Tuning a minibinder against an HMA domain protein

The binder covers a surface of helices and adjoining loops, where exposed aromatic rings and cysteines lie beside acidic side chains. The target is an HMA domain-containing protein from Actinomycetes, and the binder has 88 residues. All structures and binding outcomes here are computed predictions, with no measurements behind them.

Target sequence: MTESKYHVAGMVCQHCVSFVTEEIERIADVTGVAVDLDSGQVTVASDAALDLADVRAAVEEAGYELACARSPRDDMADESSDQQLATRMRGGQ

Starting binder: PPSSSSLSDAEMREMFDIIENFFKNDPDMLIHIRLIRRDFEEGRMSKSTLRQLLNVLRYMRRENAKTGEVSEKLIDRYIAGVEAAINN

The two are predicted to dock like this:
Amino acid sequence: MTESKYHVAGMVCQHCVSFVTEEIERIADVTGVAVDLDSGQVTVASDAALDLADVRAAVEEAGYELACARSPRDDMADESSDQQLATRMRGGQ
Amino acid sequence: PPSSSSLSDAEMREMFDIIENFFKNDPDMLIHIRLIRRDFEEGRMSKSTLRQLLNVLRYMRRENAKTGEVSEKLIDRYIAGVEAAINN
Repeated sequence: MTESKYHVAGMVCQHCVSFVTEEIERIADVTGVAVDLDSGQVTVASDAALDLADVRAAVEEAGYELACARSPRDDMADESSDQQLATRMRGGQ
Repeated sequence: PPSSSSLSDAEMREMFDIIENFFKNDPDMLIHIRLIRRDFEEGRMSKSTLRQLLNVLRYMRRENAKTGEVSEKLIDRYIAGVEAAINN
């Protein structure tokens, strides 16, 4: 099970949450969606890592914008602390 | 920068009046509609705001099918106009 966090602009009420939730749940492997209206954060639980393009398409279909990683430096290094180490250890033969 | 067939300002105003009346007993939806309407009045109808409006119209269409308060042809005209604006 994987959790991914996204920022979604434009959600202002529970109906907005429902629209976004329904579209994201249509993506294969999604098992749950939690939305924080106050911050615009969306947490997606899934059986496998999600393709960012699929998440963006779902959010846009619901009428909102995916604002994933406003900082290019943070976005480029988003998984640098843990995932880069795992990648380097992948060839441990 | 040509535009496709979108709703005129007068049609948009009529549409918002109809939507607000339809959802007059749903304060959460009214908050959402008011924010979309403010973007329209300020000339800031982004594609994301238009998609939000489209979702409101689709939701109204589903709810309206239960009661028939509003003409489905009118709701469909609004949906088509907003879709045209999104694809512009």

At the start, the binder's second helix and the preceding loop meet target Val12, Cys13, His15 and Cys16. Its third helix lies across target His15, Phe19 and Ala62 to Tyr64. Replacements always refer to the binder, and each round is compared with the current lead, initially the starting design.

Round 1. Gln52Arg + Asn55Gln changes helix 3. Gln52 hydrogen-bonds to the backbone of target Gly63 and rests against Tyr64, while Asn55 touches target Phe19 and bonds to the Ala62 backbone. This variant seems to bind more strongly in the model and becomes the current lead. Arg52 keeps the old contacts. Gln55 still touches Phe19 and Ala62 but now bonds to target Glu23 and the Glu61 backbone. Its longer reach may help, as may arginine's charge on an acidic target.

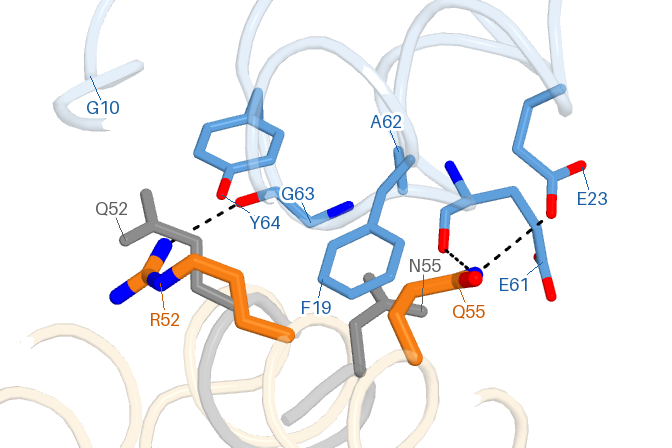
Gln52Arg + Asn55Gln near target Phe19, Glu23 and Glu61 to Tyr64, with old side chains gray, new ones orange and target residues blue. Here and below, any dashes link polar atoms that lie close in one sampled model; only those that persist from model to model count as bonds in the text.

Round 2. Arg51Met + Arg62Phe replaces two helix 3 arginines that form salt bridges with target Glu61 and Glu22, respectively. Relative to the current lead, the pair greatly weakens the predicted association. No reliable bound arrangement emerges, plausibly because neither hydrophobic side chain can pair with a carboxylate.

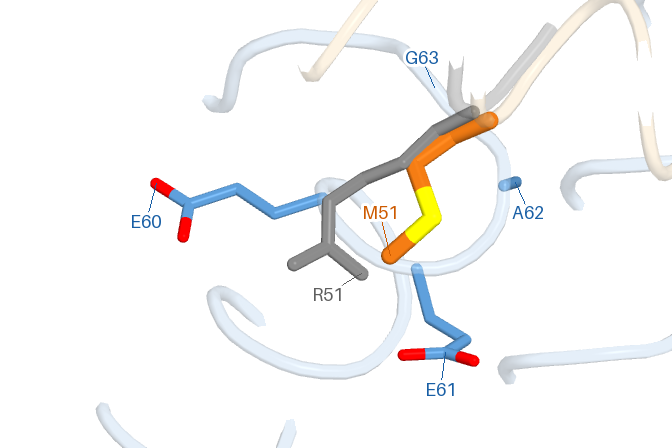
Arg51Met beside target Glu60 to Gly63.

Round 3. Arg52Met + Leu54Val changes the partner of target Gly63 and Tyr64, along with a helix 3 leucine that has no stable contact. The variant is predicted to leave the binder less able to bind. Its placement is uncertain. Methionine cannot donate a side-chain hydrogen bond, and branched valine suits helices less well than leucine, so either could be responsible.

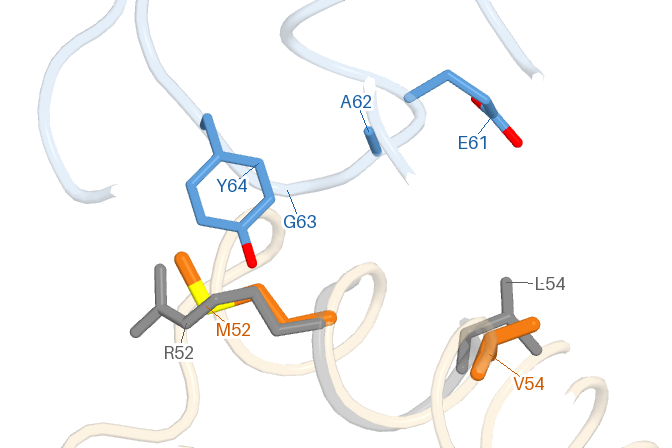
Arg52Met + Leu54Val with target Glu61 to Tyr64.

Round 4. Asp26Ile + Asp28Asn replaces a loop aspartate that grazes target His15 and a helix 2 aspartate that grazes Cys13 and His15. I'd call this a heavy loser for predicted binding. The model cannot settle on a complex. Such light contacts hardly explain the loss, though the aspartates may help shape the start of helix 2.

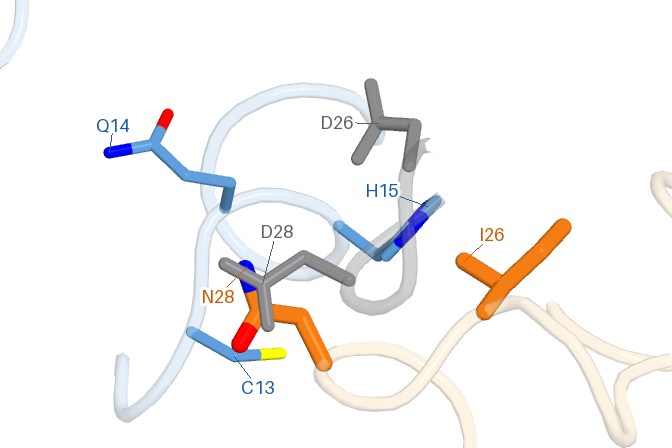
Asp26Ile + Asp28Asn near target Cys13, Gln14 and His15.

Round 5. His32Gln + Tyr59Phe alters a helix 2 residue lying against target Cys13 and Cys16, and a helix 3 ring against His15 and Phe19. It seems that the modelled variant binds about as strongly as the current lead, which stays. Gln32 only brushes the cysteines, Phe19 and Tyr64. Phe59 retains both contacts, suggesting that the hydroxyl is dispensable.

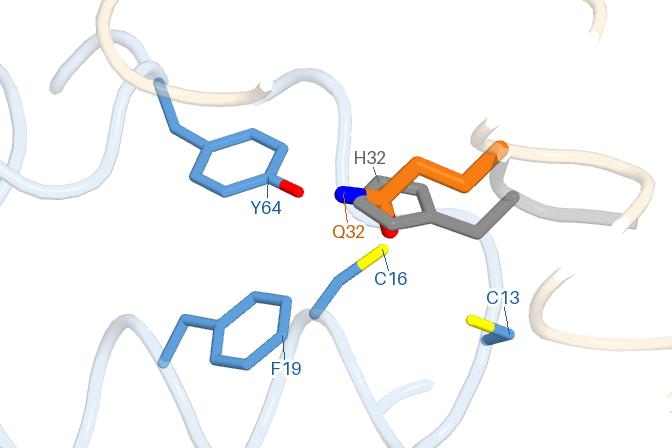
His32Gln among target Cys13, Cys16, Phe19 and Tyr64.

Round 6. Arg51Asn + Arg58Tyr replaces two helix 3 salt-bridge partners of target Glu61. Against the current lead, this weakens the computed association. Asn51 bonds to the backbone of target Glu60, Tyr58 finds no lasting partner, and binder Gln55 loses its bond to target Glu23. A neutral hydrogen bond apparently cannot make up for the lost charge pairs.

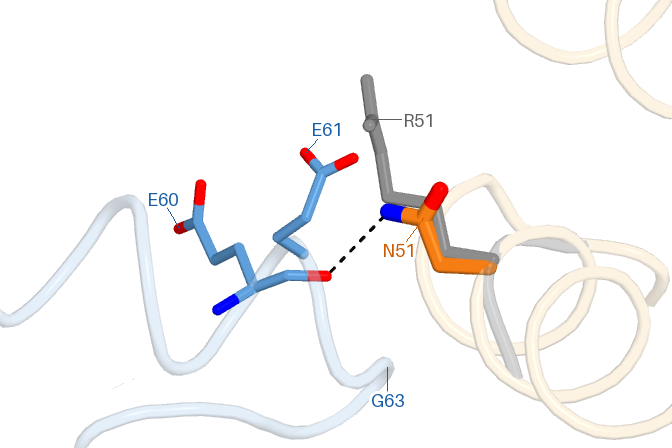
Arg51Asn near target Glu60, Glu61 and Gly63, with the old binder laid onto the new pose.

Round 7. Asp26Glu + Arg62Ala changes the loop residue skimming target His15 and the arginine paired with target Glu22. The resulting binder is expected to be less able to bind. No dependable complex is found. Losing the Glu22 bridge is a possible cause shared with round 2, although the longer acid may also contribute.

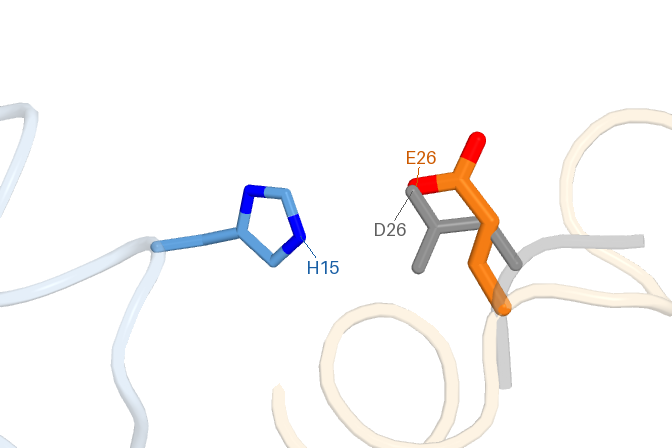
Asp26Glu beside target His15.

Round 8. Ile31Leu + His32Leu changes helix 2, where Ile31 has no steady contact and His32 meets target Cys13 and Cys16. I'd call this a big winner for predicted binding, and it becomes the current lead. Leu31 lightly touches target Val12, and Leu32 settles against Cys16 and Phe19. Leucine probably suits this nonpolar patch better than histidine or glutamine, and it favors helices, but the two replacements share the credit.

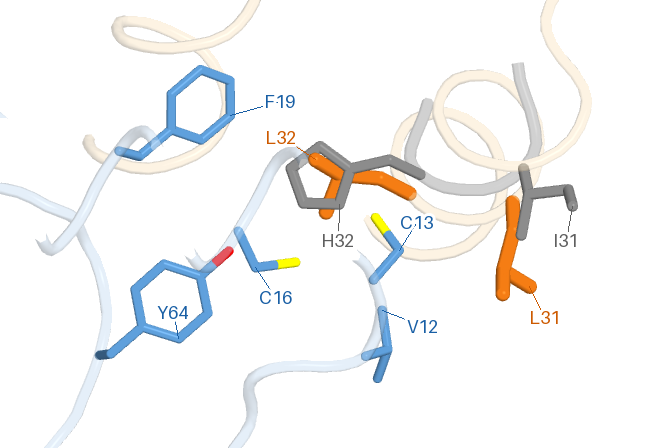
Ile31Leu + His32Leu with target Val12, Cys13, Cys16, Phe19 and Tyr64.

Round 9. Met29Arg + Arg52Glu replaces a helix 2 methionine resting on target His15 and the arginine at target Gly63 and Tyr64. The variant appears to bind far less strongly in the prediction. Its position on the target is unresolved. Glutamate cannot donate to a backbone carbonyl and may be repelled by nearby acids, while Arg29 brings charge to a packing contact.

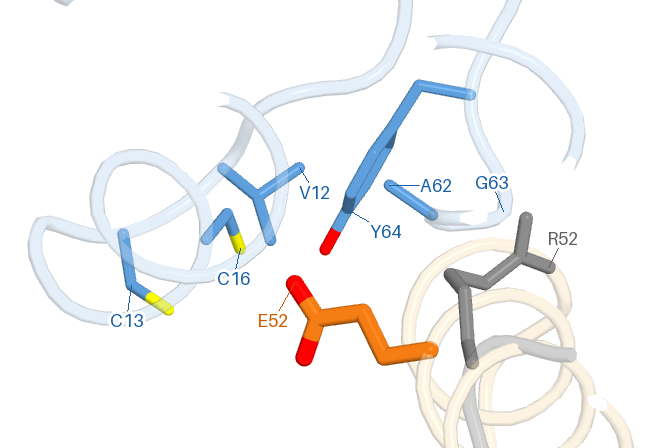
Arg52Glu with target Val12, Cys13, Cys16 and Ala62 to Tyr64.

Round 10. Leu31Trp + Gln55Phe changes the leucine brushing target Val12 and the glutamine bonded to target Glu23 and Glu61. Compared with the current lead, the pair sharply weakens the modelled association. Trp31 presses against Val12 and Phe55 against Phe19, Glu23 and Ala62, but both hydrogen bonds vanish, and binder Tyr59 loses target Phe19. The added bulk may crowd the interface.

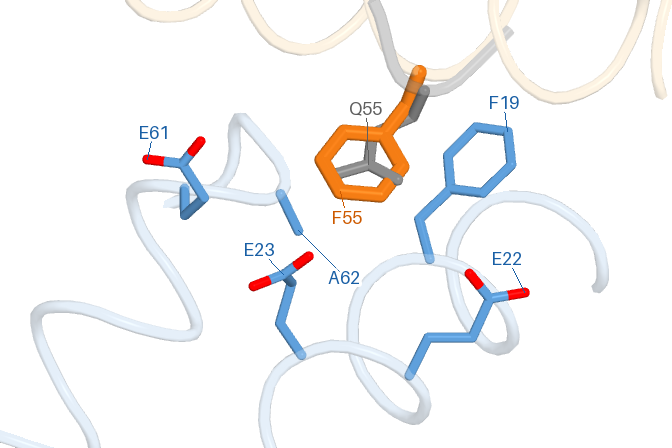
Gln55Phe among target Phe19, Glu22, Glu23, Glu61 and Ala62.

Round 11. Asp26Glu + Arg52Lys alters the aspartate, now hydrogen-bonded to and lying against target His15, and the arginine at target Gly63 and Tyr64. These replacements are predicted to leave the binder much less able to bind. Yet Glu26 keeps the hydrogen bond, losing only the packing, Lys52 keeps arginine's contacts, and binder Ser48 gains a bond to the Gly63 backbone. The contacts do not account for so large a drop.

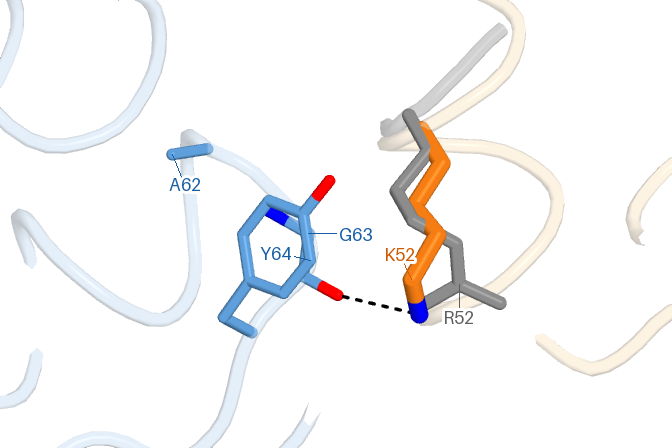
Arg52Lys beside target Ala62, Gly63 and Tyr64.

Round 12. Arg52His + Arg62Met replaces the arginines that engage target Gly63 and Tyr64, and target Glu22. On the computed result, I'd call this a loser by a wide margin. No trustworthy binding arrangement appears. Histidine is shorter and mostly neutral, and methionine cannot form a salt bridge, so two anchors may be lost together.

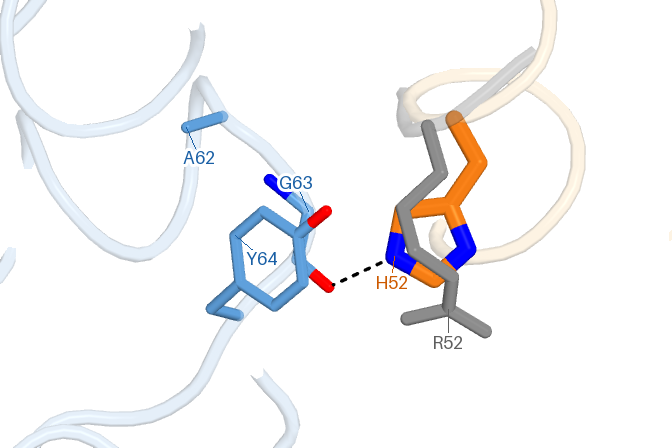
Arg52His beside target Ala62, Gly63 and Tyr64.

Round 13. Arg34Tyr + Ser48Ala changes a helix 2 arginine without a stable partner and a helix 3 serine grazing target Gly63. It seems from the model that this variant binds more strongly, and it becomes the current lead. Tyr34 lies against target Leu85, while Ala48 still only grazes Gly63. The ring may extend the hydrophobic interface and alanine may steady the helix, but neither is tested alone.

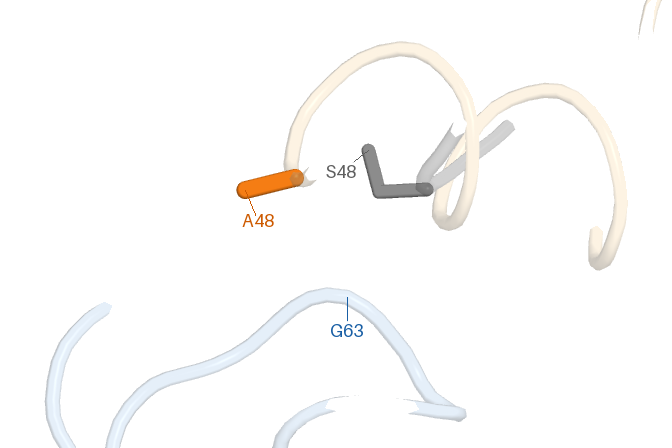
Ser48Ala near target Gly63.

Round 14. Ser5Glu + Ile18Thr changes residues in the opening loop and helix 1, neither in steady contact with the target. Relative to the current lead, predicted association is essentially unaltered, and the pair is not kept. Both new side chains also stay off the interface, which probably explains the tolerance.

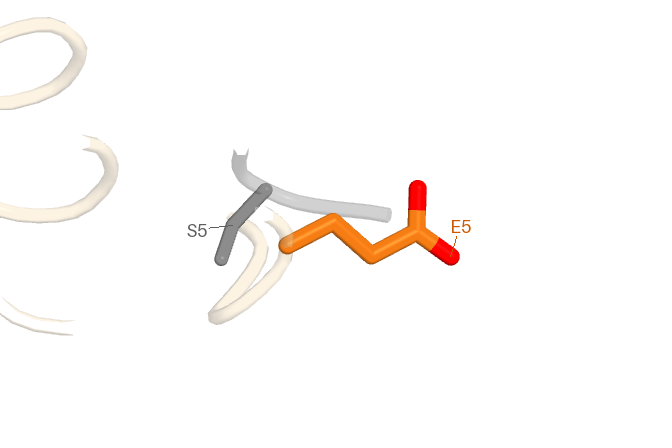
Ser5Glu, with no target residue close enough to draw.

Round 15. Ile18Thr + Val70Ala combines the same helix 1 replacement with one at a loop valine that also lacks a partner. The binder is expected to remain about as able to bind, so the current lead stands. Neither residue gains a contact, and the modelled fold presumably tolerates the lost hydrophobic bulk.

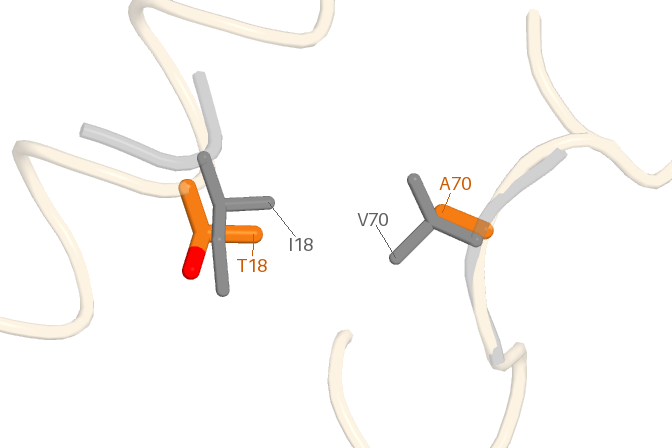
Ile18Thr + Val70Ala, with no target residue close enough to draw.

Round 16. Gln55Tyr + Tyr59Lys replaces two residues covering target Phe19, the first also bonded to target Glu23 and Glu61, the second touching His15. I'd count this a severe loser for predicted binding. Tyr55 keeps Phe19, Ala62 and the Glu23 bond but not the Glu61 bond. Lys59 touches only His15, and binder Arg62 loses its bridge to target Glu22. As in round 10, a ring at 55 may be too bulky, and lysine probably covers Phe19 poorly.

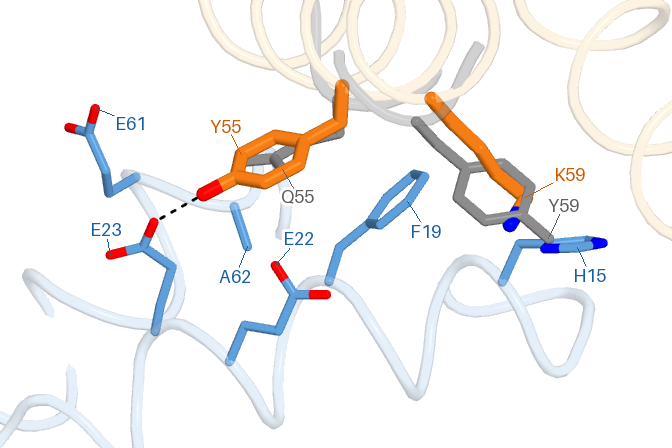
Gln55Tyr + Tyr59Lys with target His15, Phe19, Glu22, Glu23, Glu61 and Ala62.

Round 17. Lys24Arg + Val70Ala changes two loop residues that make no lasting target contact. The variant seems to bind about as strongly as the current lead in the calculation and is not adopted. Both positions remain unengaged, so little probably changes at the interface.

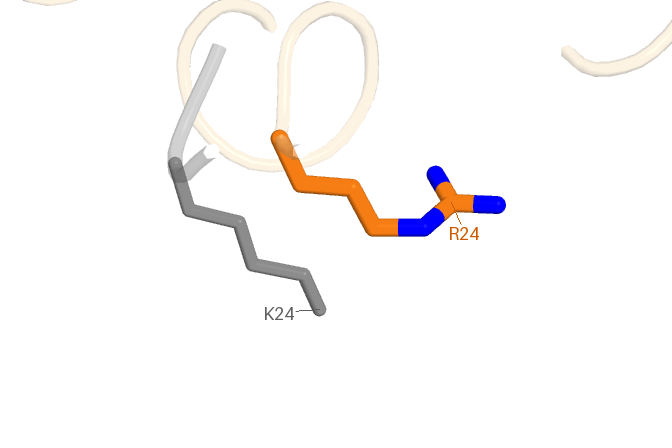
Lys24Arg, with no target residue close enough to draw.

Round 18. Leu35Phe + Arg38Val changes helix 2, where Leu35 nestles against target Val12 and Leu85, and Arg38 brushes Leu85. Relative to the current lead, the pair weakens the predicted association. Neither new residue holds a target contact. The rigid ring may not fit where leucine does, and valine may be too short.

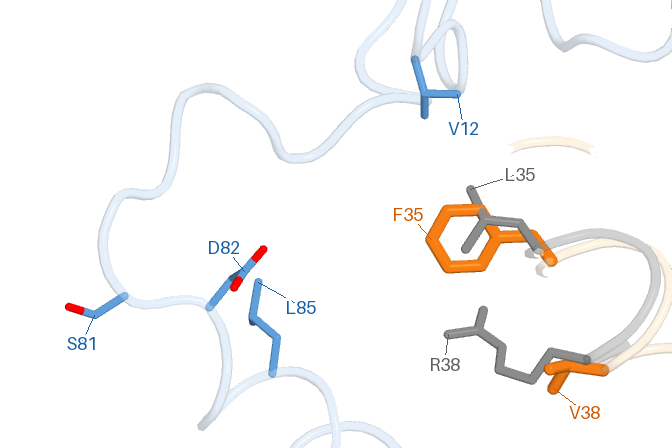
Leu35Phe + Arg38Val with target Val12, Ser81, Asp82 and Leu85.

The best design is the round 13 lead, carrying Ile31Leu + His32Leu + Arg34Tyr + Ser48Ala + Gln52Arg + Asn55Gln. It is predicted to bind far better than the starting design, with a confidently modelled interface.

Final binder: PPSSSSLSDAEMREMFDIIENFFKNDPDMLLLIYLIRRDFEEGRMSKATLRRLLQVLRYMRRENAKTGEVSEKLIDRYIAGVEAAINN

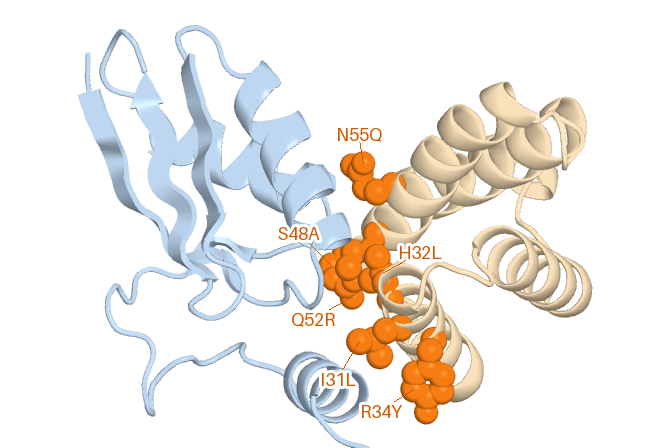
The final complex, with the target pale blue, the binder pale orange and side chains that differ from the start as orange spheres.

The predictions favor a hydrophobic face on helix 2. In the final model, binder Leu31 meets target Ala86 and Met89, Leu32 meets Cys16, Tyr34 meets Leu85, and Leu35 meets Val12 and Leu85. Nearby, binder Asp26 and Met29 hold target His15, and Asp28 touches Cys13.

On helix 3, they favor arginines at binder positions 51 and 62 for target Glu61 and Glu22, and at 52 for the Gly63 backbone and Tyr64. Target Phe19 is best covered by binder Val56, an aromatic ring at 59 and a glutamine at 55, which also hydrogen-bonds to target Glu23 and the Glu61 backbone.

Since every replacement comes in a pair, these preferences are inferences. The predictions argue against removing those arginines, replacing Asp26 even with glutamate, or putting bulky rings at 31, 35 or 55, and they show no gain from the changes tried far from the interface.